# Side-chain replacements in a minibinder against a DUF2147 domain-containing protein

A leucine in a hydrophobic loop is the landmark of this site on the DUF2147 domain-containing protein from an Alphaproteobacteria bacterium. The starting design, a helical minibinder of 64 residues, meets it with two helices.

Target sequence: MRAFSRLLIALCAVTQSAAAQPGASPEGRWLTERKHGIVEIYRCGADGTLCGRLVWFRIEQGDTNTQGVDLHNPDPARRNRSLCGLVFMTGFKPAAANVWEQGELYDPESGHTYHGTINLQPDGTLRLRGYIGIPLLGESNVWTRHIGPVPPCPNH

Starting binder sequence: SEQEEEDLAEFERLKKELYRKRDAGLISEEDVQAIVAEIEKLLKTSPEIARSAMEFLKRRLARM

Predicted structure:
């Protein structure tokens, strides 16, 4: 009787690590709460300062800004510039884990600049707070991560 | 001006609502004083900005 040669097959169990948590970084593309815009958040300073630009927006029936321009900017020379690609968030400095503060938030609808804070939330959403003077005079919006291609801006 | 009169009337209405929320225990006296003082300052210096601040306050009061 021939001795049976045993071939040991090592079955390597590949354990997949859980996918990276959604929203591990605030950088990337975000759909605004009312779904009227897509914002790209990016690092604009070596200290981790964040900025944001509007990379898509919607023009709907009843909107007063039918041309998609920076119509109400306090500088008349800037009122014909496109909202597409507008940097409207600047100077958001790291303050704590998942918190950026002291930002400036320009609202092209009103032409006003607000103080801003960003909180990257545990559920992977982004909370943006804009306020005037004191934090009690403000409003927060919750943005969701945008997946997939960015549609072209209106009138482009 | 007509816009100034409208702004002052809106501010008076919002102050009354603020005082009701304070009396109901929903906002502190300190916070009410801070809000009123800030809007008073803005009405004197930047009325367009004051209107935006009053809209934020109006939305907050509606959620309380």
């Amino acid at each position: 009787m021939r001795a049976f040669s045993r071939l040991l097959i090592a079955l390597c169990a590949v354990t997949q690590s859980a996918a990276a948590q959604p929203g591990a970084s605030p950088e990337g593309r975000w759909l605004t709460e009312r779904k009227h815009g897509i914002v790209e958040i990016y690092r604009c300073g070596a200290d981790g300062t964040l900025c944001g630009r509007l990379v898509w927006f919607r023009i709907e029936q009843g909107d007063t800004n039918t041309q998609g321009v920076d119509l109400h900017n306090p500088d008349p020379a800037r009122r014909n510039r496109s909202l597409c690609g507008l940097v409207f968030m600047t100077g958001f400095k790291p303050a704590a884990a998942n918190v950026w503060e002291q930002g400036e938030l320009y609202d092209p609808e009103s032409g006003h600049t607000y103080h801003g804070t960003i909180n990257l939330q545990p559920d992977g959403t982004l909370r943006l707070r804009g306020y005037i003077g004191i934090p009690l005079l403000g409003e927060s919006n919750v943005w969701t991560r945008h997946i997939g291609p960015v549609p072209p801006c209106p009138n482009h | 001006s007509e816009q100034e009169e409208e702004d002052l009337a809106e501010f008076e209405r919002l102050k009354k609502e603020l005082y009701r929320k304070r009396d109901a225990g929903l906002i502190s006296e300190e916070d009410v004083q801070a809000i009123v003082a800030e809007i008073e300052k803005l009405l004197k210096t930047s009325p367009e900005i004051a209107r935006s601040a009053m809209e934020f306050l109006k939305r907050r009061l509606a959620r309380m």

That leucine, Leu137, shares the target loop with Ile132, Gly133, Ile134 and Leu136. Nearby strands supply His112, Tyr114, Arg129, Gly138 and Glu139. Binder helix 2 lies against the loop, while helix 3 spans loop and strands. Residues numbered above 100 belong to the target, and all others named here to the binder.

All structures and effects on binding are computed, and none has been tested experimentally. Each trial is compared with the parent, the best design at that point, which changes only where stated.

## Helix 3 against the loop and strands

Trial 1 combines L57Y and R60L in helix 3 and gives a large predicted loss. In the parent, Leu57 grazes target Leu137 and Arg60 hydrogen-bonds to the backbone of Leu136. The variant cannot be placed reliably on the target. A leucine side chain cannot make that bond, and tyrosine may crowd the loop, but the two effects are not separated.

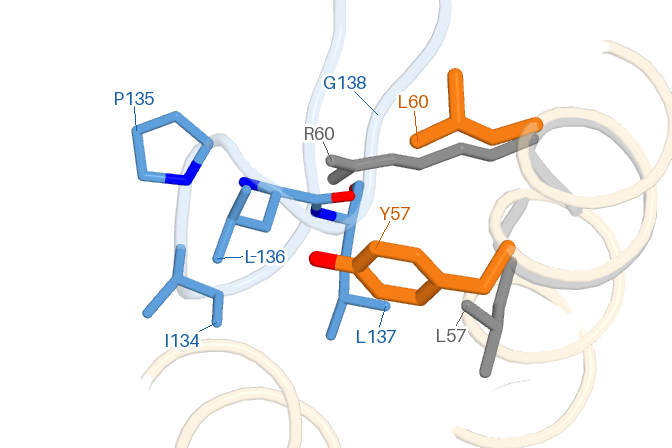
L57Y and R60L overlaid on the parent's pose near target Ile134 through Gly138, with old side chains gray, new ones orange and target residues blue. Dashes in these pictures mark polar contacts in a single prediction; the text follows the consensus of the predictions, so the two can differ.

In trial 2, A53Y is computed to be strongly unfavorable. Ala53 of helix 3 rests its methyl group on target Ile132, whereas the tyrosine variant has no dependable docked arrangement. The helix probably passes too close to the loop to admit a ring.

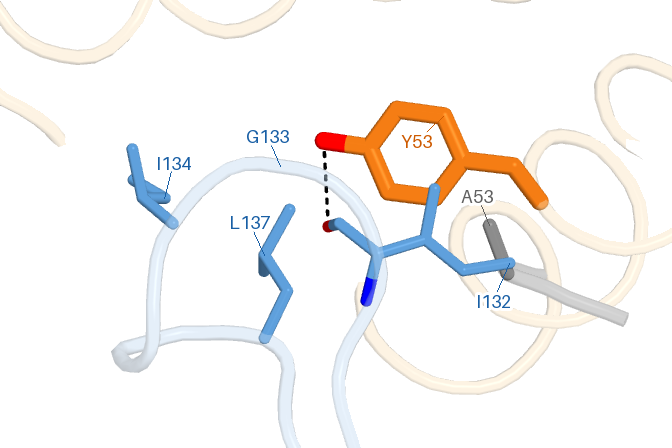
A53Y beside target Ile132, Gly133, Ile134 and Leu137.

Trial 3 tests A53L, which is predicted to be severely damaging. The alanine contact with Ile132 again gives way to an uncertain placement. Because a purely nonpolar side chain also fares badly, size is the likely constraint.

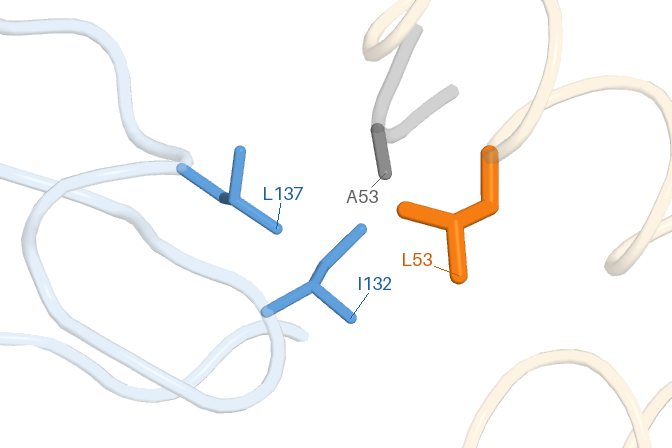
A53L with target Ile132 and Leu137.

Trial 4, F56Y in helix 3, brings a predicted loss. Phe56 contacts target Tyr114, Tyr131, Ile132, Leu137, Gly138 and Glu139. Tyrosine hydrogen-bonds to the Gly138 backbone but loses Tyr114, Tyr131 and Ile132, and binder Arg59 loses its packing and salt bridge with Glu139. The new bond may not repay the cost of fitting a hydroxyl into largely nonpolar surroundings.

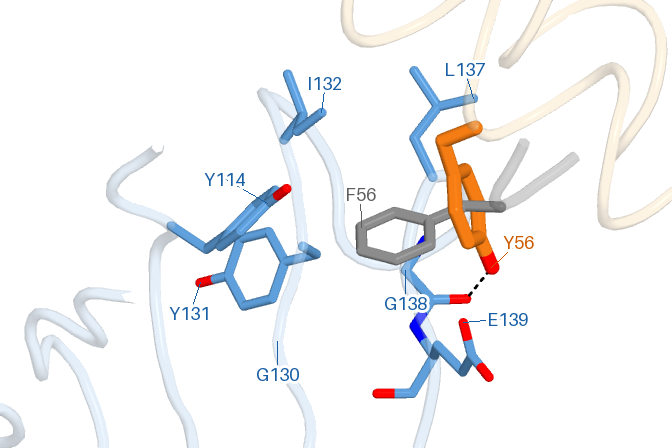
F56Y among target Tyr114, Tyr131, Ile132, Leu137, Gly138 and Glu139.

## The loop surface and the His112 edge

Trial 5 pairs E6P in helix 1 with E38V in helix 2 and is computed to be favorable. Position 6 has no persistent target contact before or after. Val38 lies against Ile134 and Leu137 as the glutamate did, plausibly suiting these hydrophobic residues better than a charged group. Meanwhile, binder Arg60 loses its hydrogen bond to Leu136 and approaches the similarly charged Arg129. Neither replacement can be credited alone, and both enter the new parent.

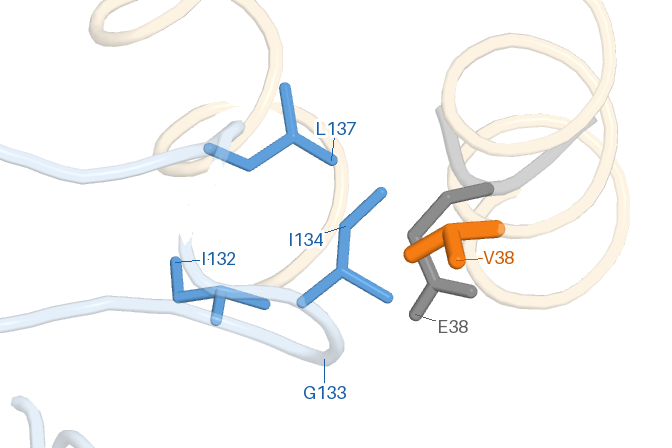
E38V facing target Ile132, Gly133, Ile134 and Leu137.

With I39A in helix 2, trial 6 produces a large predicted loss. Ile39 presses against target Leu137, and the alanine variant yields no trustworthy model of the complex. Shortening the side chain probably leaves a gap at the interface or loosens the binder's own core.

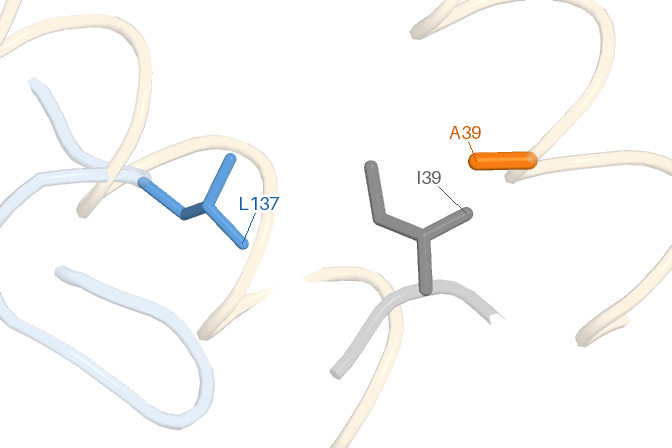
I39A overlaid on the parent's pose next to target Leu137.

Trial 7 introduces I49M in helix 3, which is predicted to be advantageous. Ile49 contacts only Ile132, while methionine keeps that contact and also reaches His112. Its longer, unbranched side chain appears able to bridge loop and strand. Met49 is carried forward.

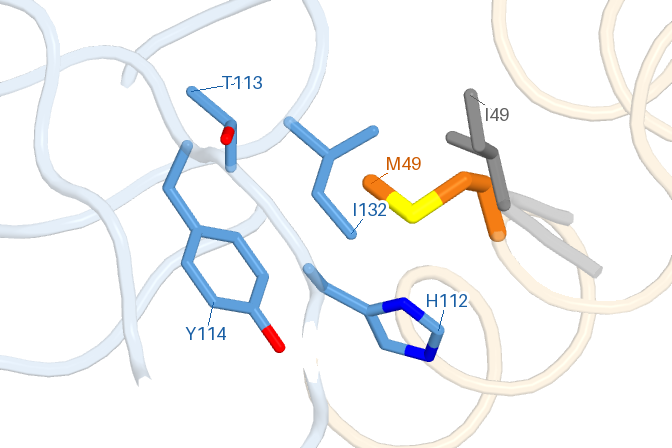
I49M near target His112, Thr113, Tyr114 and Ile132.

In trial 8, the helix 3 replacements E48K and L57V are together computed to be highly unfavorable. Position 48 still lies against His112, and position 57 still only brushes Leu137. Elsewhere, binder Ile39 loses its contact with Leu137, although Arg59 gains one with Glu139 and Arg60 moves clear of Arg129. Looser packing on the loop could explain the result, perhaps because valine is a poorer helix former than leucine, but neither replacement is isolated.

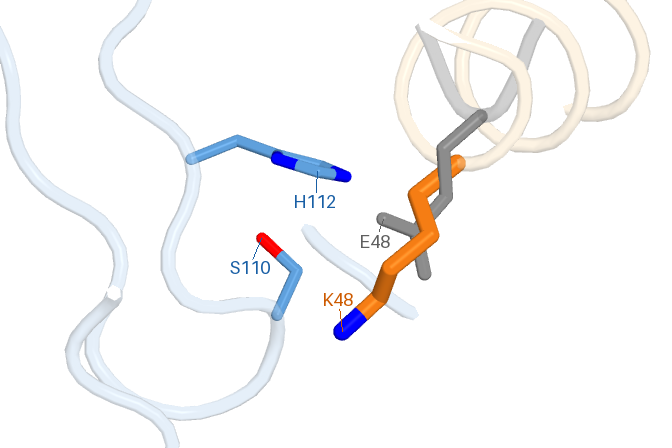
E48K beside target Ser110 and His112.

## Helix 2 and the interface rim

Trial 9, E30A in helix 2, leaves predicted binding essentially unchanged. Neither glutamate nor alanine engages the target consistently, so this charge appears to contribute little. The parent keeps Glu30.

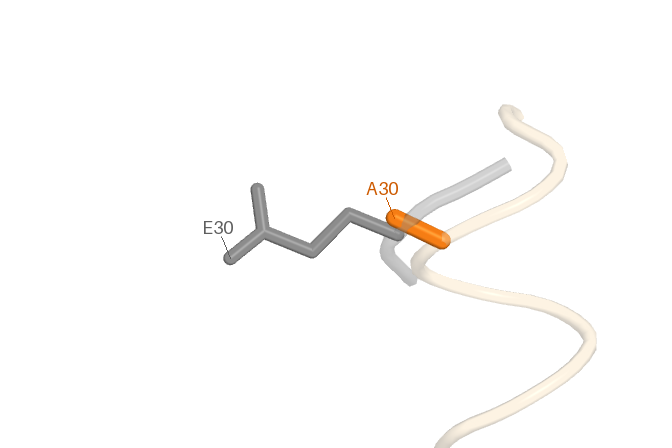
E30A, with no target residue near enough to be drawn.

Trial 10 makes I35Y and L42I in helix 2, a combination predicted to be very damaging. In the parent, Ile35 sits against Leu136 and Leu137, and Leu42 just reaches Ile132. The variant has no well-defined position on the target. Either the bulky ring at 35 or branching near the backbone at 42 could spoil the fit.

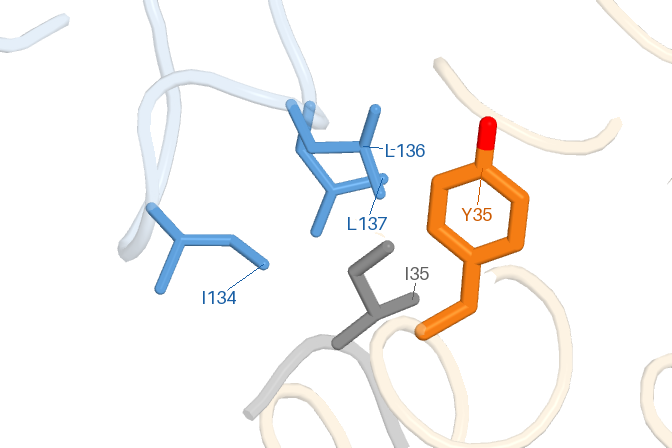
I35Y facing target Ile134, Leu136 and Leu137.

D31E, in trial 11, is predicted to be tolerated without benefit and is not retained. Both acidic side chains touch target Leu136 from helix 2, suggesting that the extra methylene has room but adds nothing useful.

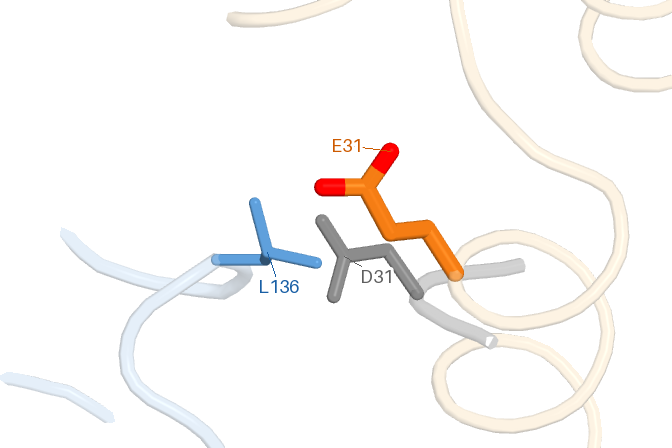
D31E next to target Leu136.

Trial 12 tests E48A in helix 3 and is computed to be about neutral. Glu48 leans on His112, which alanine scarcely reaches, so both the contact and the charge seem dispensable in this parent. Removal of the acid alone is therefore unlikely to explain trial 8. Glu48 stays.

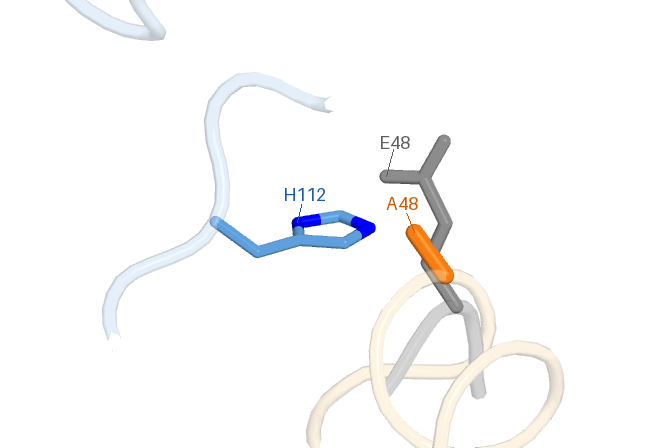
E48A next to target His112.

## The hydrophobic center and flanking strands

Trial 13 applies F56Y to the current parent, and the result is again a predicted loss. This time tyrosine preserves the phenylalanine's contacts with Tyr114, Ile132, Leu137, Gly138 and Glu139, so the contacts do not explain the outcome. A penalty for partly burying the hydroxyl would fit both trials.

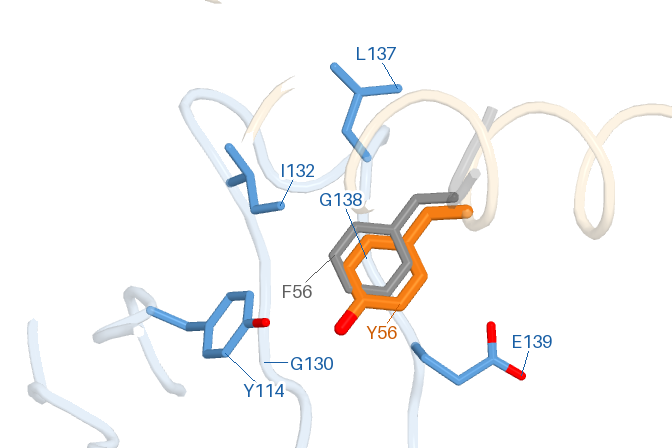
F56Y among target Tyr114, Ile132, Leu137, Gly138 and Glu139.

In trial 14, V38W in helix 2 is computed to be strongly unfavorable. Val38 nestles against Gly133, Ile134 and Leu137, whereas the tryptophan variant cannot be docked with confidence. Hydrophobicity alone seems insufficient, as the indole is probably too large for this stretch of the loop.

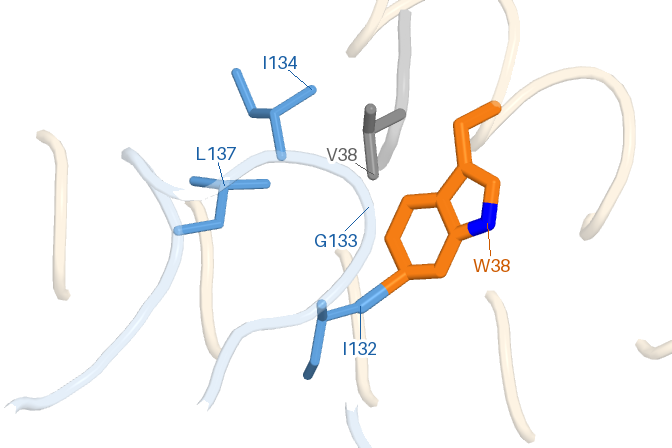
V38W facing target Ile132, Gly133, Ile134 and Leu137.

Trial 15, R63Y near the end of helix 3, brings no appreciable predicted gain or loss. Arg63 forms a salt bridge with Glu139, and tyrosine makes no lasting target contact. The ion pair may be worth little, as is common where water competes for charged groups. The parent retains Arg63.

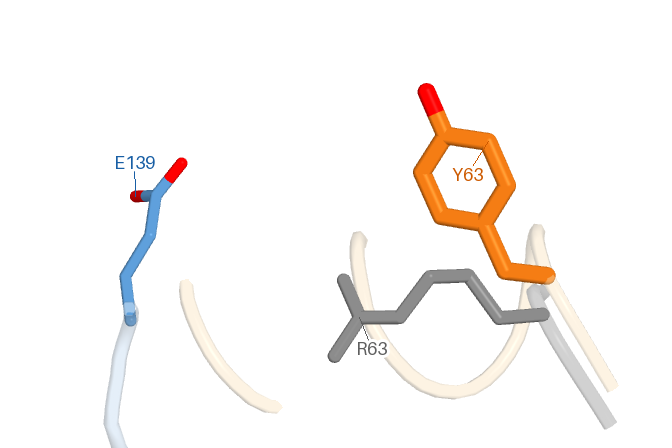
R63Y near target Glu139.

Trial 16 joins I35Y in helix 2 with F56Q in helix 3, for a large predicted loss. The parent covers Leu137 with both Ile35 and Phe56, but no reliable complex emerges for the variant. Glutamine removes a broad nonpolar surface, which is plausibly costly. However, I35Y also appears in trial 10 and could account for much of both losses.

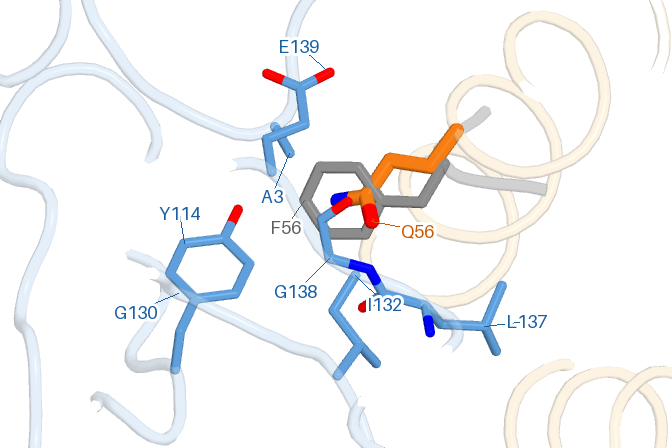
F56Q among target Tyr114, Ile132, Leu137, Gly138 and Glu139.

Trial 17 places S52V in helix 3 and yields a predicted gain. Ser52 only skims His112, Tyr114 and Ile132, whereas valine settles against Tyr114 and Ile132. Binder Glu48 also acquires a hydrogen bond to His112. The two methyl groups probably fill a nonpolar space that the small, polar serine leaves open. Val52 is kept.

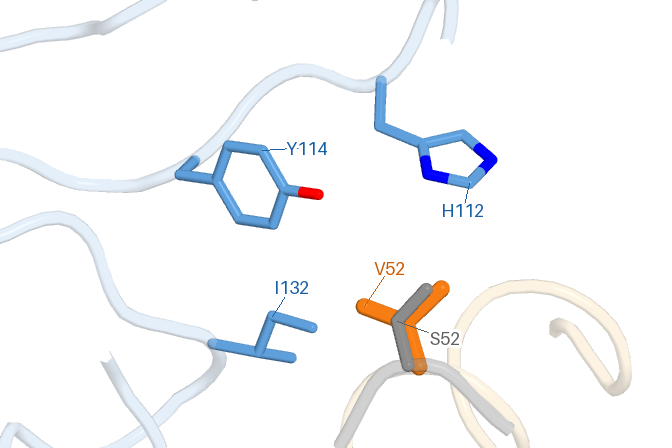
S52V beside target His112, Tyr114 and Ile132.

## The assembled interface

The best design is that of trial 17, carrying E6P, E38V, I49M and S52V. It represents a large predicted gain over the start, and its interface is modeled with confidence.

Final binder sequence: SEQEEPDLAEFERLKKELYRKRDAGLISEEDVQAIVAVIEKLLKTSPEMARVAMEFLKRRLARM

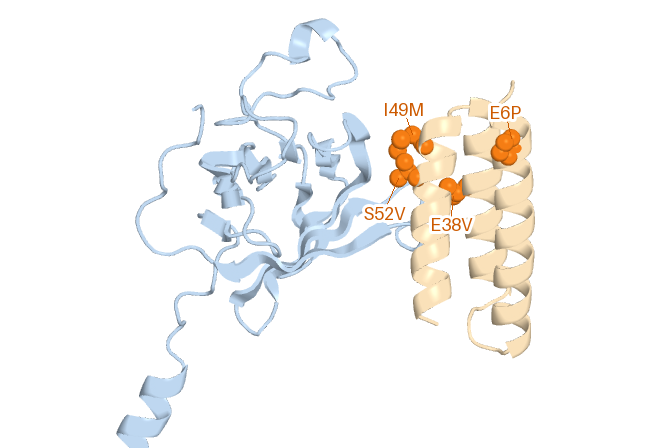
The final complex, with the target pale blue, the binder pale orange and side chains that differ from the start shown as orange spheres.

The predictions favor a closely fitted nonpolar face over target Tyr114, Ile132 and Leu137. On helix 3, this means phenylalanine at 56, a very small residue at 53, a compact hydrophobic one at 52, and a flexible one at 49 that reaches His112. On helix 2, they favor aliphatic side chains along the loop, with Ile39 kept at full size. Ile35 and Val38 fit this pattern, although Ile35 is only ever replaced alongside another residue and Val38 arrives together with Pro6.

The charged binder positions 30, 31, 48 and 63 each tolerate the single replacement tried, with no predicted benefit. The changes to avoid are added bulk at 53, tryptophan at 38, truncation at 39 and a polar group at 56. The paired replacements involving Ile35 or Leu57 are also predicted to be strongly damaging, so both residues are best left in place.